A tyrosine, the only one in the target sequence, sits in a loop beside the largely hydrophobic helix and strand residues that form this binding site. The target was a response regulator receiver domain protein from Leptospira interrogans, and the binder was a 91-residue minibinder. All structures were computed, and each verdict on binding is a prediction drawn from the modelled interface, not a measurement.

Target sequence: MNFTNPSILIVDDEWLIAFNLQLSLQRLGYKIAGTARTADEALEMAERTNPDLILMDIRIEGELDGIQAAEKIQKKLDIPVIFMTAFADEETF

Starting binder: SLLKALYRIYANNGELGVPFLDFEFNIDVLMKVVKKDVKDPKIVREAEREFDEIKEELREAKEEGDEEKIEEIKEKLLEVLKDIIEEDERA

Modelled complex:
Amino acid sequence: MNFTNPSILIVDDEWLIAFNLQLSLQRLGYKIAGTARTADEALEMAERTNPDLILMDIRIEGELDGIQAAEKIQKKLDIPVIFMTAFADEETF
Amino acid sequence: SLLKALYRIYANNGELGVPFLDFEFNIDVLMKVVKKDVKDPKIVREAEREFDEIKEELREAKEEGDEEKIEEIKEKLLEVLKDIIEEDERA
């Protein structure tokens, strides 16, 4: 079987959310590259672990939000970022 | 494949224990992943049409506050993703 289970980096500053998401994704058979709480941590981990996918909360710790963090990562690495939040569903002004 | 991973994430969105994934922003990312993972340009063109339609339907349903329609659109997205994956795996 040529199944490849992607490695996923989680970026969320809420520890319980990141932990539960990690457990749920692991139950689905995915590898977790790690969890990060800031844009700088996310970039450092992405460079080190080369994940296949980044799950990014729009609100994270630090100077940059998740959208800005994704832009920073994508300037250096070609890794897709999927955003987590109700932001786009309810607060897309 | 990464496209399969995204399909399974979306299929299990309610069970992942997080605030809801953003469908409009994420549909654009899904399209980018389709362009990277899927080689047949006919499949890519069909996906673009279907994703654009889903985005418009989702926007309209949200404006109307039609939660039942929003759930139908989510199911449609899952079916579209499944179809793309199956067509791409046909060899």

The binder's first helix lay against target residues including L25, L28, Y30 and L53, a short strand met target M84, and the second helix covered target P80 to F83. Each round mutated the parent sequence, the best design up to that point. Residues below are the binder's unless assigned to the target.

## Round 1: L2F/L21I/N26D

L2 rested on target D52 and P80, while L21 had no stable partner. N26 touched target I82 and hydrogen-bonded to the backbone of target F83. Predicted binding was reduced, and the variant could not be placed reliably. Aspartate lacks asparagine's side-chain hydrogen-bond donor, a possible cause, although the mutations were not separated.

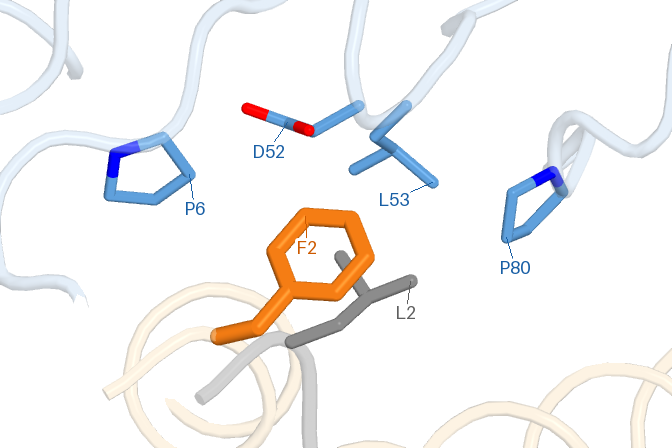
L2F near target P6, D52, L53 and P80, with the old side chain gray, the new one orange and target residues blue. Here and below, any dashes link polar atoms that lie close in one sampled model; the discussion ignores those that don't recur across predictions.

## Round 2: R8Q/I9T/L21Q

R8 lay against target L28 and hydrogen-bonded to its backbone, I9 touched target L25, and L21 was free. These mutations reduced predicted binding, leaving no dependable model of the complex. A smaller, polar threonine may have covered the target leucine poorly.

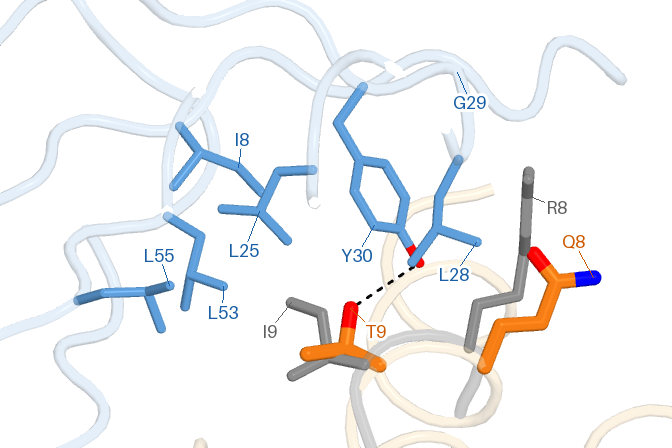
I9T and R8Q near target L25, L28 and Y30.

## Round 3: L6F/F23W

L6 nestled against target L53 and I82, whereas F23 made no lasting contact. With both enlarged, predicted binding was reduced and the binder's placement became uncertain. An aromatic ring may have been too bulky at position 6, though the tryptophan could also have contributed.

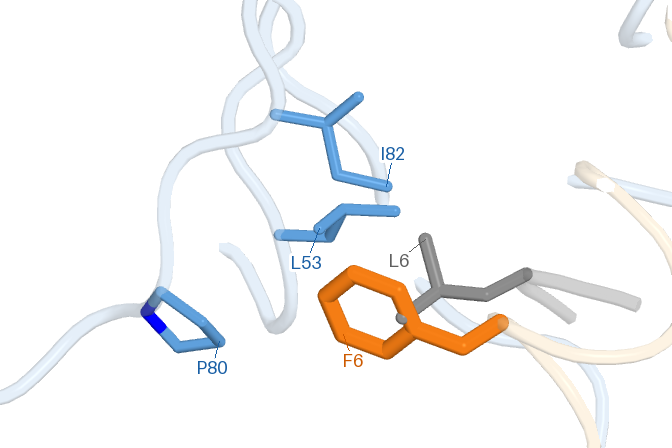
L6F near target L53, P80 and I82.

## Round 4: L16Q/D22E/E48M

L16 lay across target L21, S24 and L25; neither D22 nor E48 engaged the target steadily. Predicted binding was essentially unchanged. The binder shifted, and Q16 kept only a backbone hydrogen bond to target S24. E22 met target F87 and paired its backbone with that of target T85, while F20 paired with target F87 and M48 stayed free. These gains may have offset the lost leucine packing and the contacts that N12 and N26 gave up.

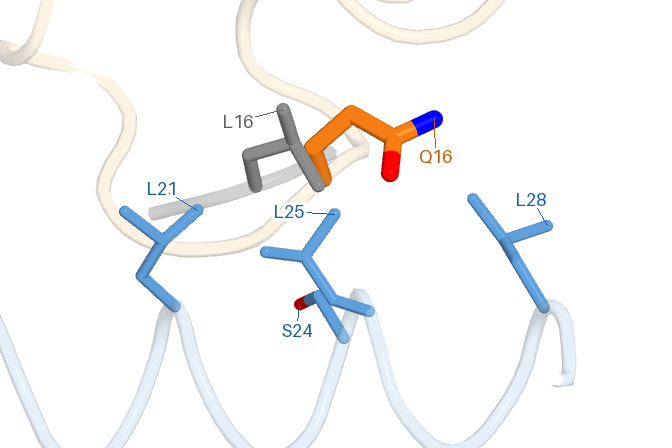
L16Q near target L21, S24, L25 and L28.

## Round 5: L16F/F20Y

L16 occupied the patch formed by target L21, S24 and L25, and F20 only grazed target M84. The pair reduced predicted binding and gave no trustworthy arrangement. Either a rigid ring at position 16 or the added hydroxyl at position 20 may have fitted badly.

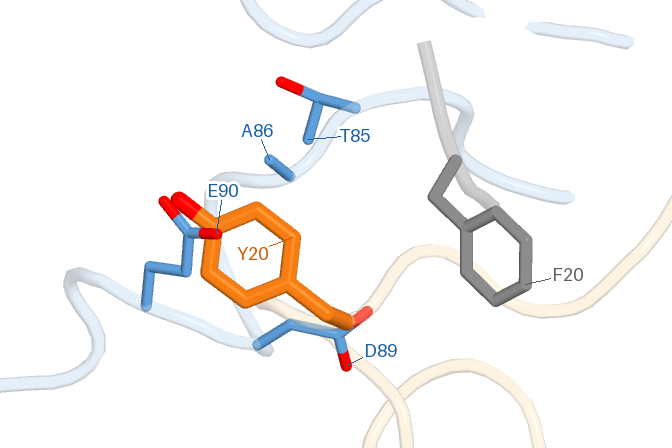
F20Y near target T85, A86, D89 and E90, with the variant laid onto the earlier pose.

## Round 6: L2F/R8K

L2 contacted target D52 and P80, and R8 both touched and hydrogen-bonded to target L28. Predicted binding was again reduced, without a reliable complex. The recurrence of L2F from round 1 suggested limited room for a ring, but lysine's shorter reach could not be excluded.

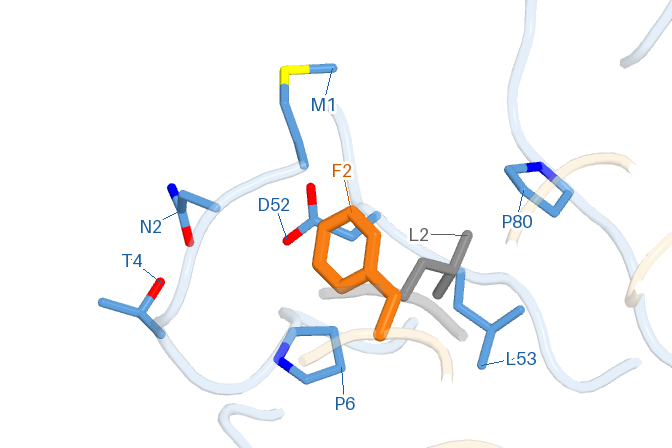
L2F near target P6, D52, L53 and P80.

## Round 7: F23L

F23, in the second helix, had no consistent target partner. Its replacement left predicted binding about the same. L23 reached target F93, I9 gained target L55, and R8 replaced A5 in hydrogen bonding to target Y30. The ring at position 23 thus appeared dispensable.

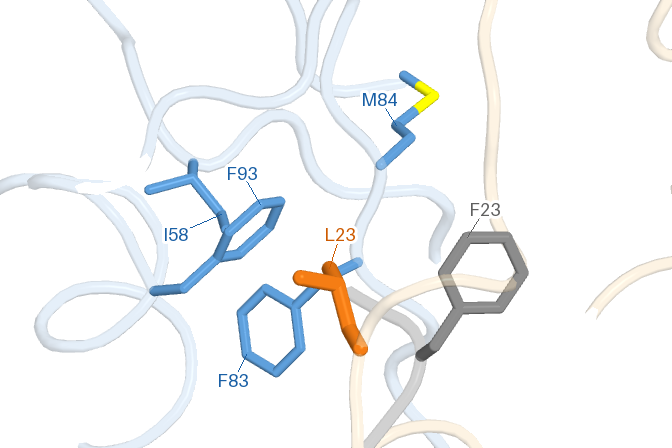
F23L near target I58, F83, M84 and F93, with the old binder laid onto the new pose.

## Round 8: L21F/D22E/K62E

None of the original residues held a steady target contact. There was no appreciable change in predicted binding. In a shifted arrangement, F21 lay against target I17, L21, M84 and A86, E22 repeated its round 4 contacts, and E62 stayed free. F20 and F23 also gained partners, but A5, L6 and N12 lost contacts, so the loop's gains may have been paid for by the first helix.

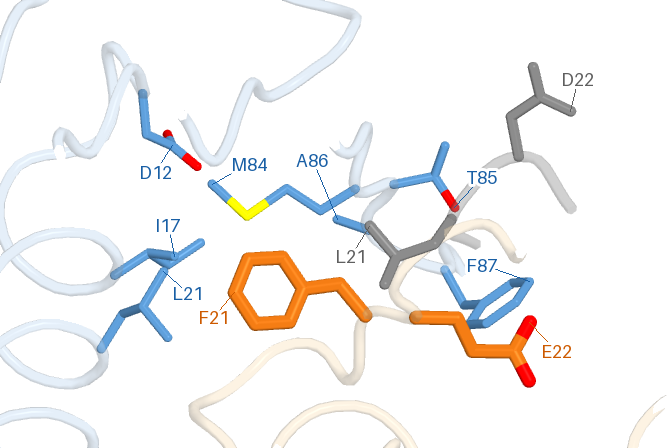
L21F and D22E near target I17, L21 and M84 to F87, with the old binder laid onto the new pose.

## Round 9: R8I/F25V

R8 packed against target L28 and bonded to its backbone, while F25 leaned on target F83. Predicted binding held level. I8 and V25 kept those packing partners, although the hydrogen bond disappeared and N12 left target L28. Neither that bond nor a ring at position 25 seemed essential.

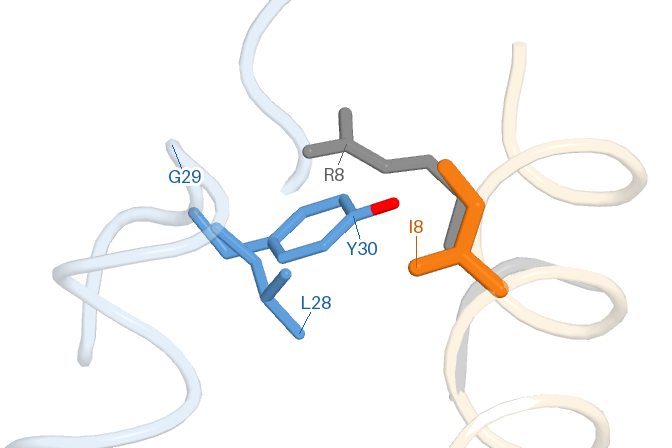
R8I near target L28, G29 and Y30.

## Round 10: D22L/K62R

Neither D22, in the loop, nor K62, in the third helix, touched the target consistently. The mutations made little difference to predicted binding. Both new side chains remained unengaged, which probably explains the result, although L21 picked up target T85.

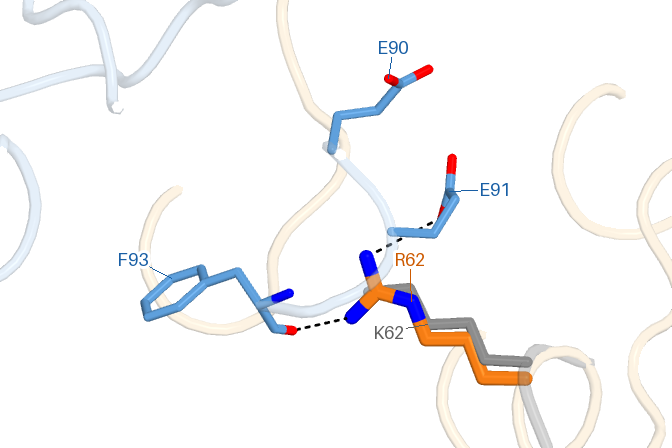
K62R with target E90, E91 and F93, with the old binder laid onto the new pose.

## Round 11: P19E

P19, in the short strand, only brushed target T85. This single mutation improved predicted binding, and the variant became the parent sequence. E19 formed a backbone-to-backbone hydrogen bond with target T85 and lay against target F87, whose backbone now paired with that of G17. R8 gained a hydrogen bond to target Y30, while A5, L6 and N12 each lost a contact.

Proline has no backbone amide hydrogen and restricts the chain's shape. Removing it probably let the binder strand pair with the target strand, so the benefit may have owed little to glutamate's charge.

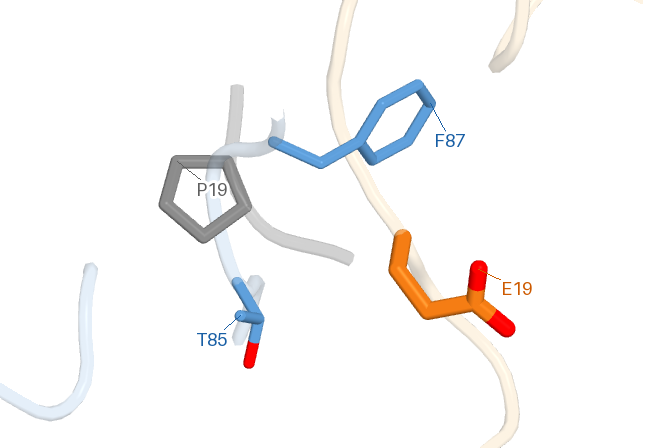
P19E near target T85 and F87, with the old binder laid onto the new pose.

## Round 12: L6Y/N13F/L16K

L6 touched target L53, N13 had no regular partner, and L16 covered target L21, S24 and L25. Predicted binding was sharply reduced, and no credible placement emerged. A ring at position 6, as in round 3, and a charge beside the target's leucines were both plausible causes.

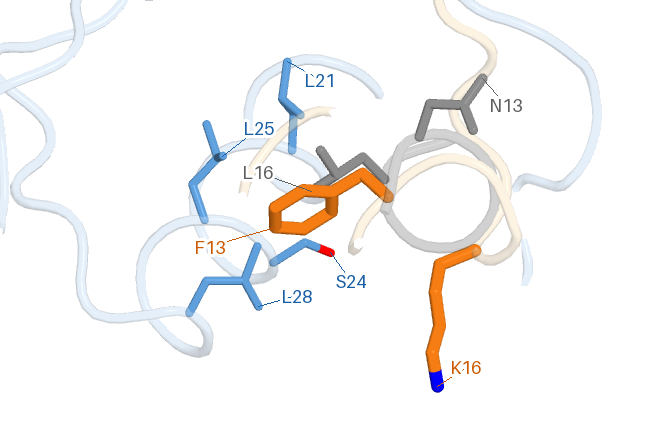
L16K and N13F near target L21, S24, L25 and L28, with the variant laid onto the earlier pose.

## Round 13: L2F/L16K/V18I

L2 now met target P6 and D52, L16 lay on target L21, S24 and L25, and V18 sat against target L21, M84 and A86. The combination greatly reduced predicted binding and left the complex poorly defined. Both L2F and L16K had appeared in earlier losses, so little could be concluded about V18I.

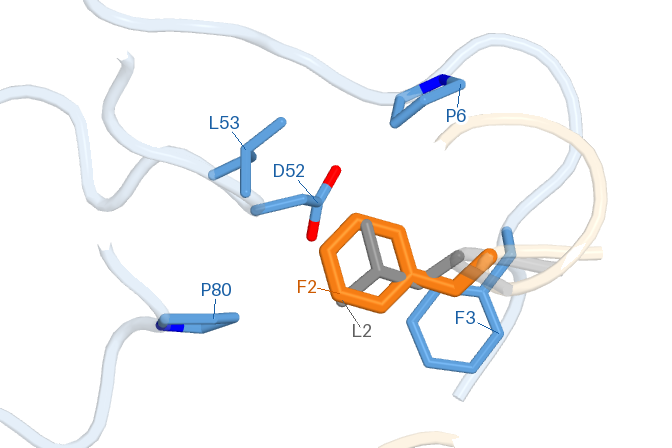
L2F near target F3, P6, D52, L53 and P80.

## Round 14: G17F

G17, just before the strand, hydrogen-bonded through its backbone to that of target F87. Predicted binding was strongly reduced by this mutation alone, and the binder had no well-defined position. Glycine permits backbone angles and close approaches that other residues resist, so phenylalanine probably distorted the turn or collided with the target.

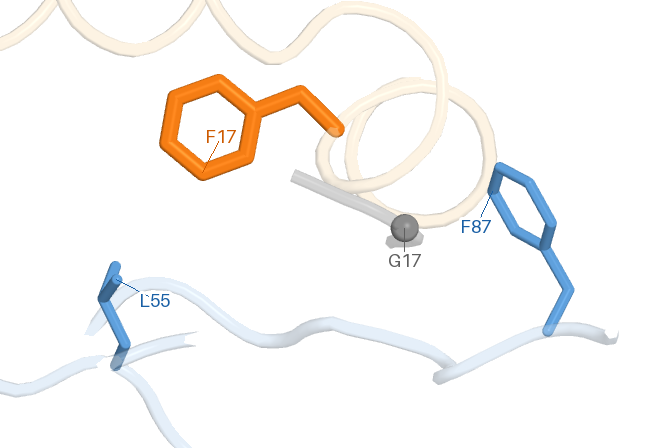
G17F near target L55 and F87, with the variant laid onto the earlier pose.

## Round 15: S1G/L6V/F25Q

S1 skimmed target F3 and T4, L6 touched target L53, and F25 rested on target F83. Predicted binding was largely unchanged. G1 had no steady contact, V6 reached target L53 and I82, and Q25 stayed on target F83. R8 lost its bond to target Y30, and V29 left target I82. A small aliphatic residue apparently sufficed at position 6, and a polar one at position 25.

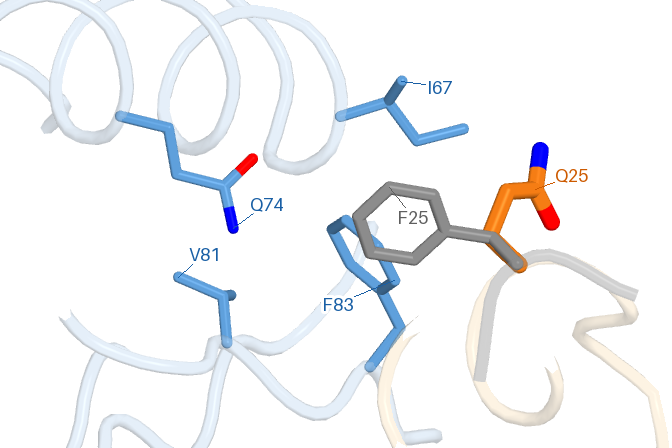
F25Q near target I67, Q74, V81 and F83.

## Round 16: D22E/F25R

D22 lacked a stable partner, and F25 lay against target F83. Together the mutations improved predicted binding and were carried into the parent sequence, alongside P19E. E22 reached target I58, I67 and F83, while R25 retained target F83. A5 regained its backbone bond to target Y30 and L16 added target L28, but F23 left target I58.

Glutamate and arginine can both pack through their methylene groups while leaving their charges in solvent, which may have suited this edge. Neither could be credited alone, and D22E had brought no net gain in two earlier combinations that retained P19.

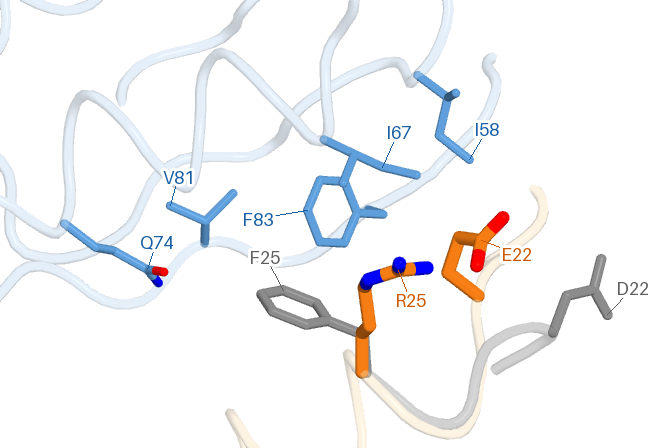
F25R and D22E near target I58, I67, Q74, V81 and F83.

## Round 17: L6I/R8H

L6 contacted target L53 and I82, and R8 hydrogen-bonded to target Y30 and the backbone of target L28. Predicted binding stayed much as it was. I6 kept only target L53, H8 both touched and hydrogen-bonded to target Y30, and A5 lost its bond to that tyrosine. Histidine's contact may have balanced these losses.

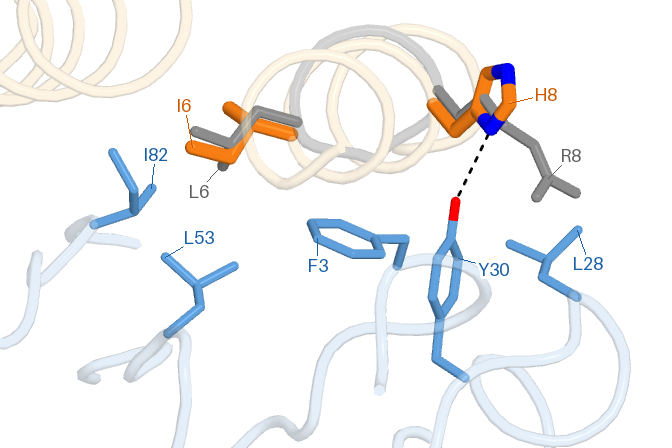
R8H and L6I near target F3, L28, Y30, L53 and I82.

## Round 18: L6I/N13Q/V29T

L6 lay against target L53 and I82, N13 was unengaged, and V29 covered target P80, V81 and I82. Predicted binding was greatly improved, and all three mutations were kept. I6 retained the leucine's partners and Q13 remained free. T29 touched target P80 and I82 and hydrogen-bonded to the backbone of target V81. L21 gained target M84, while A5, L16 and F20 each lost a contact.

Threonine resembles valine in shape but adds a hydroxyl, which can satisfy an exposed backbone group along a strand edge. This was the likeliest explanation, since L6I had brought no gain when paired with R8H, although V29T was never tested alone.

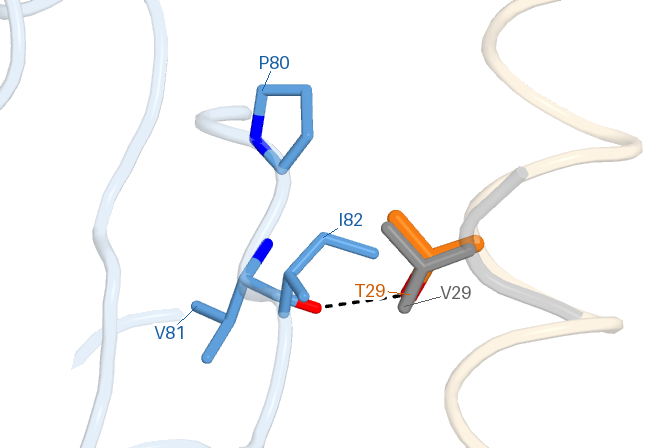
V29T near target P80, V81 and I82.

## What the predictions favor

The round 18 design was the best overall, carrying L6I/N13Q/P19E/D22E/F25R/V29T. Its interface was modelled with confidence, and its predicted binding was greatly improved over the start.

Final binder: SLLKAIYRIYANQGELGVEFLEFERNIDTLMKVVKKDVKDPKIVREAEREFDEIKEELREAKEEGDEEKIEEIKEKLLEVLKDIIEEDERA

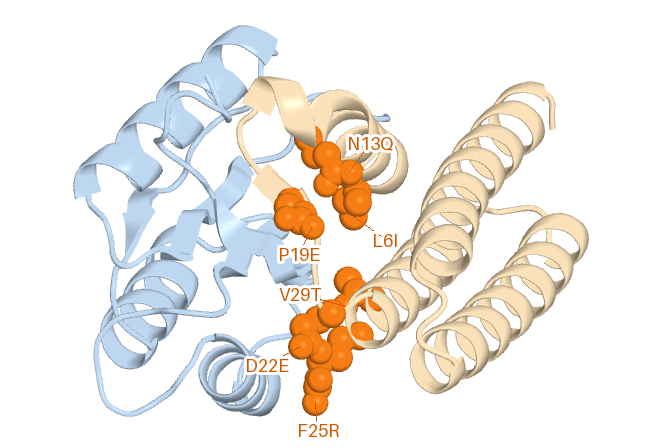
The final complex, with the target pale blue, the binder pale orange and side chains that differ from the start as orange spheres.

The predictions favored a binder that satisfied the backbone of the target segment from V81 to F87. G17, E19 and L21 paired through their backbones with target F87, T85 and F83, respectively, while N26 and T29 hydrogen-bonded to the backbones of target F83 and V81. This arrangement appeared to call for glycine at position 17, no proline at 19, and compact hydrogen-bonding side chains at 26 and 29.

The hydrophobic face was covered by aliphatic residues: L2 and I6 against target L53, I9 and L16 against target L25, and V18 against target L21, M84 and A86. At the margins, long charged side chains at 22 and 25 lay on target F83, and K36 formed a salt bridge with target D78. Positions 8 and 25 accepted varied chemistry.

The clearest thing to avoid was a bulky residue at position 17. Aromatic rings at 2, 6 or 16, lysine at 16, threonine at 9 and aspartate at 26 also accompanied reduced predicted binding, though only in combination with other mutations.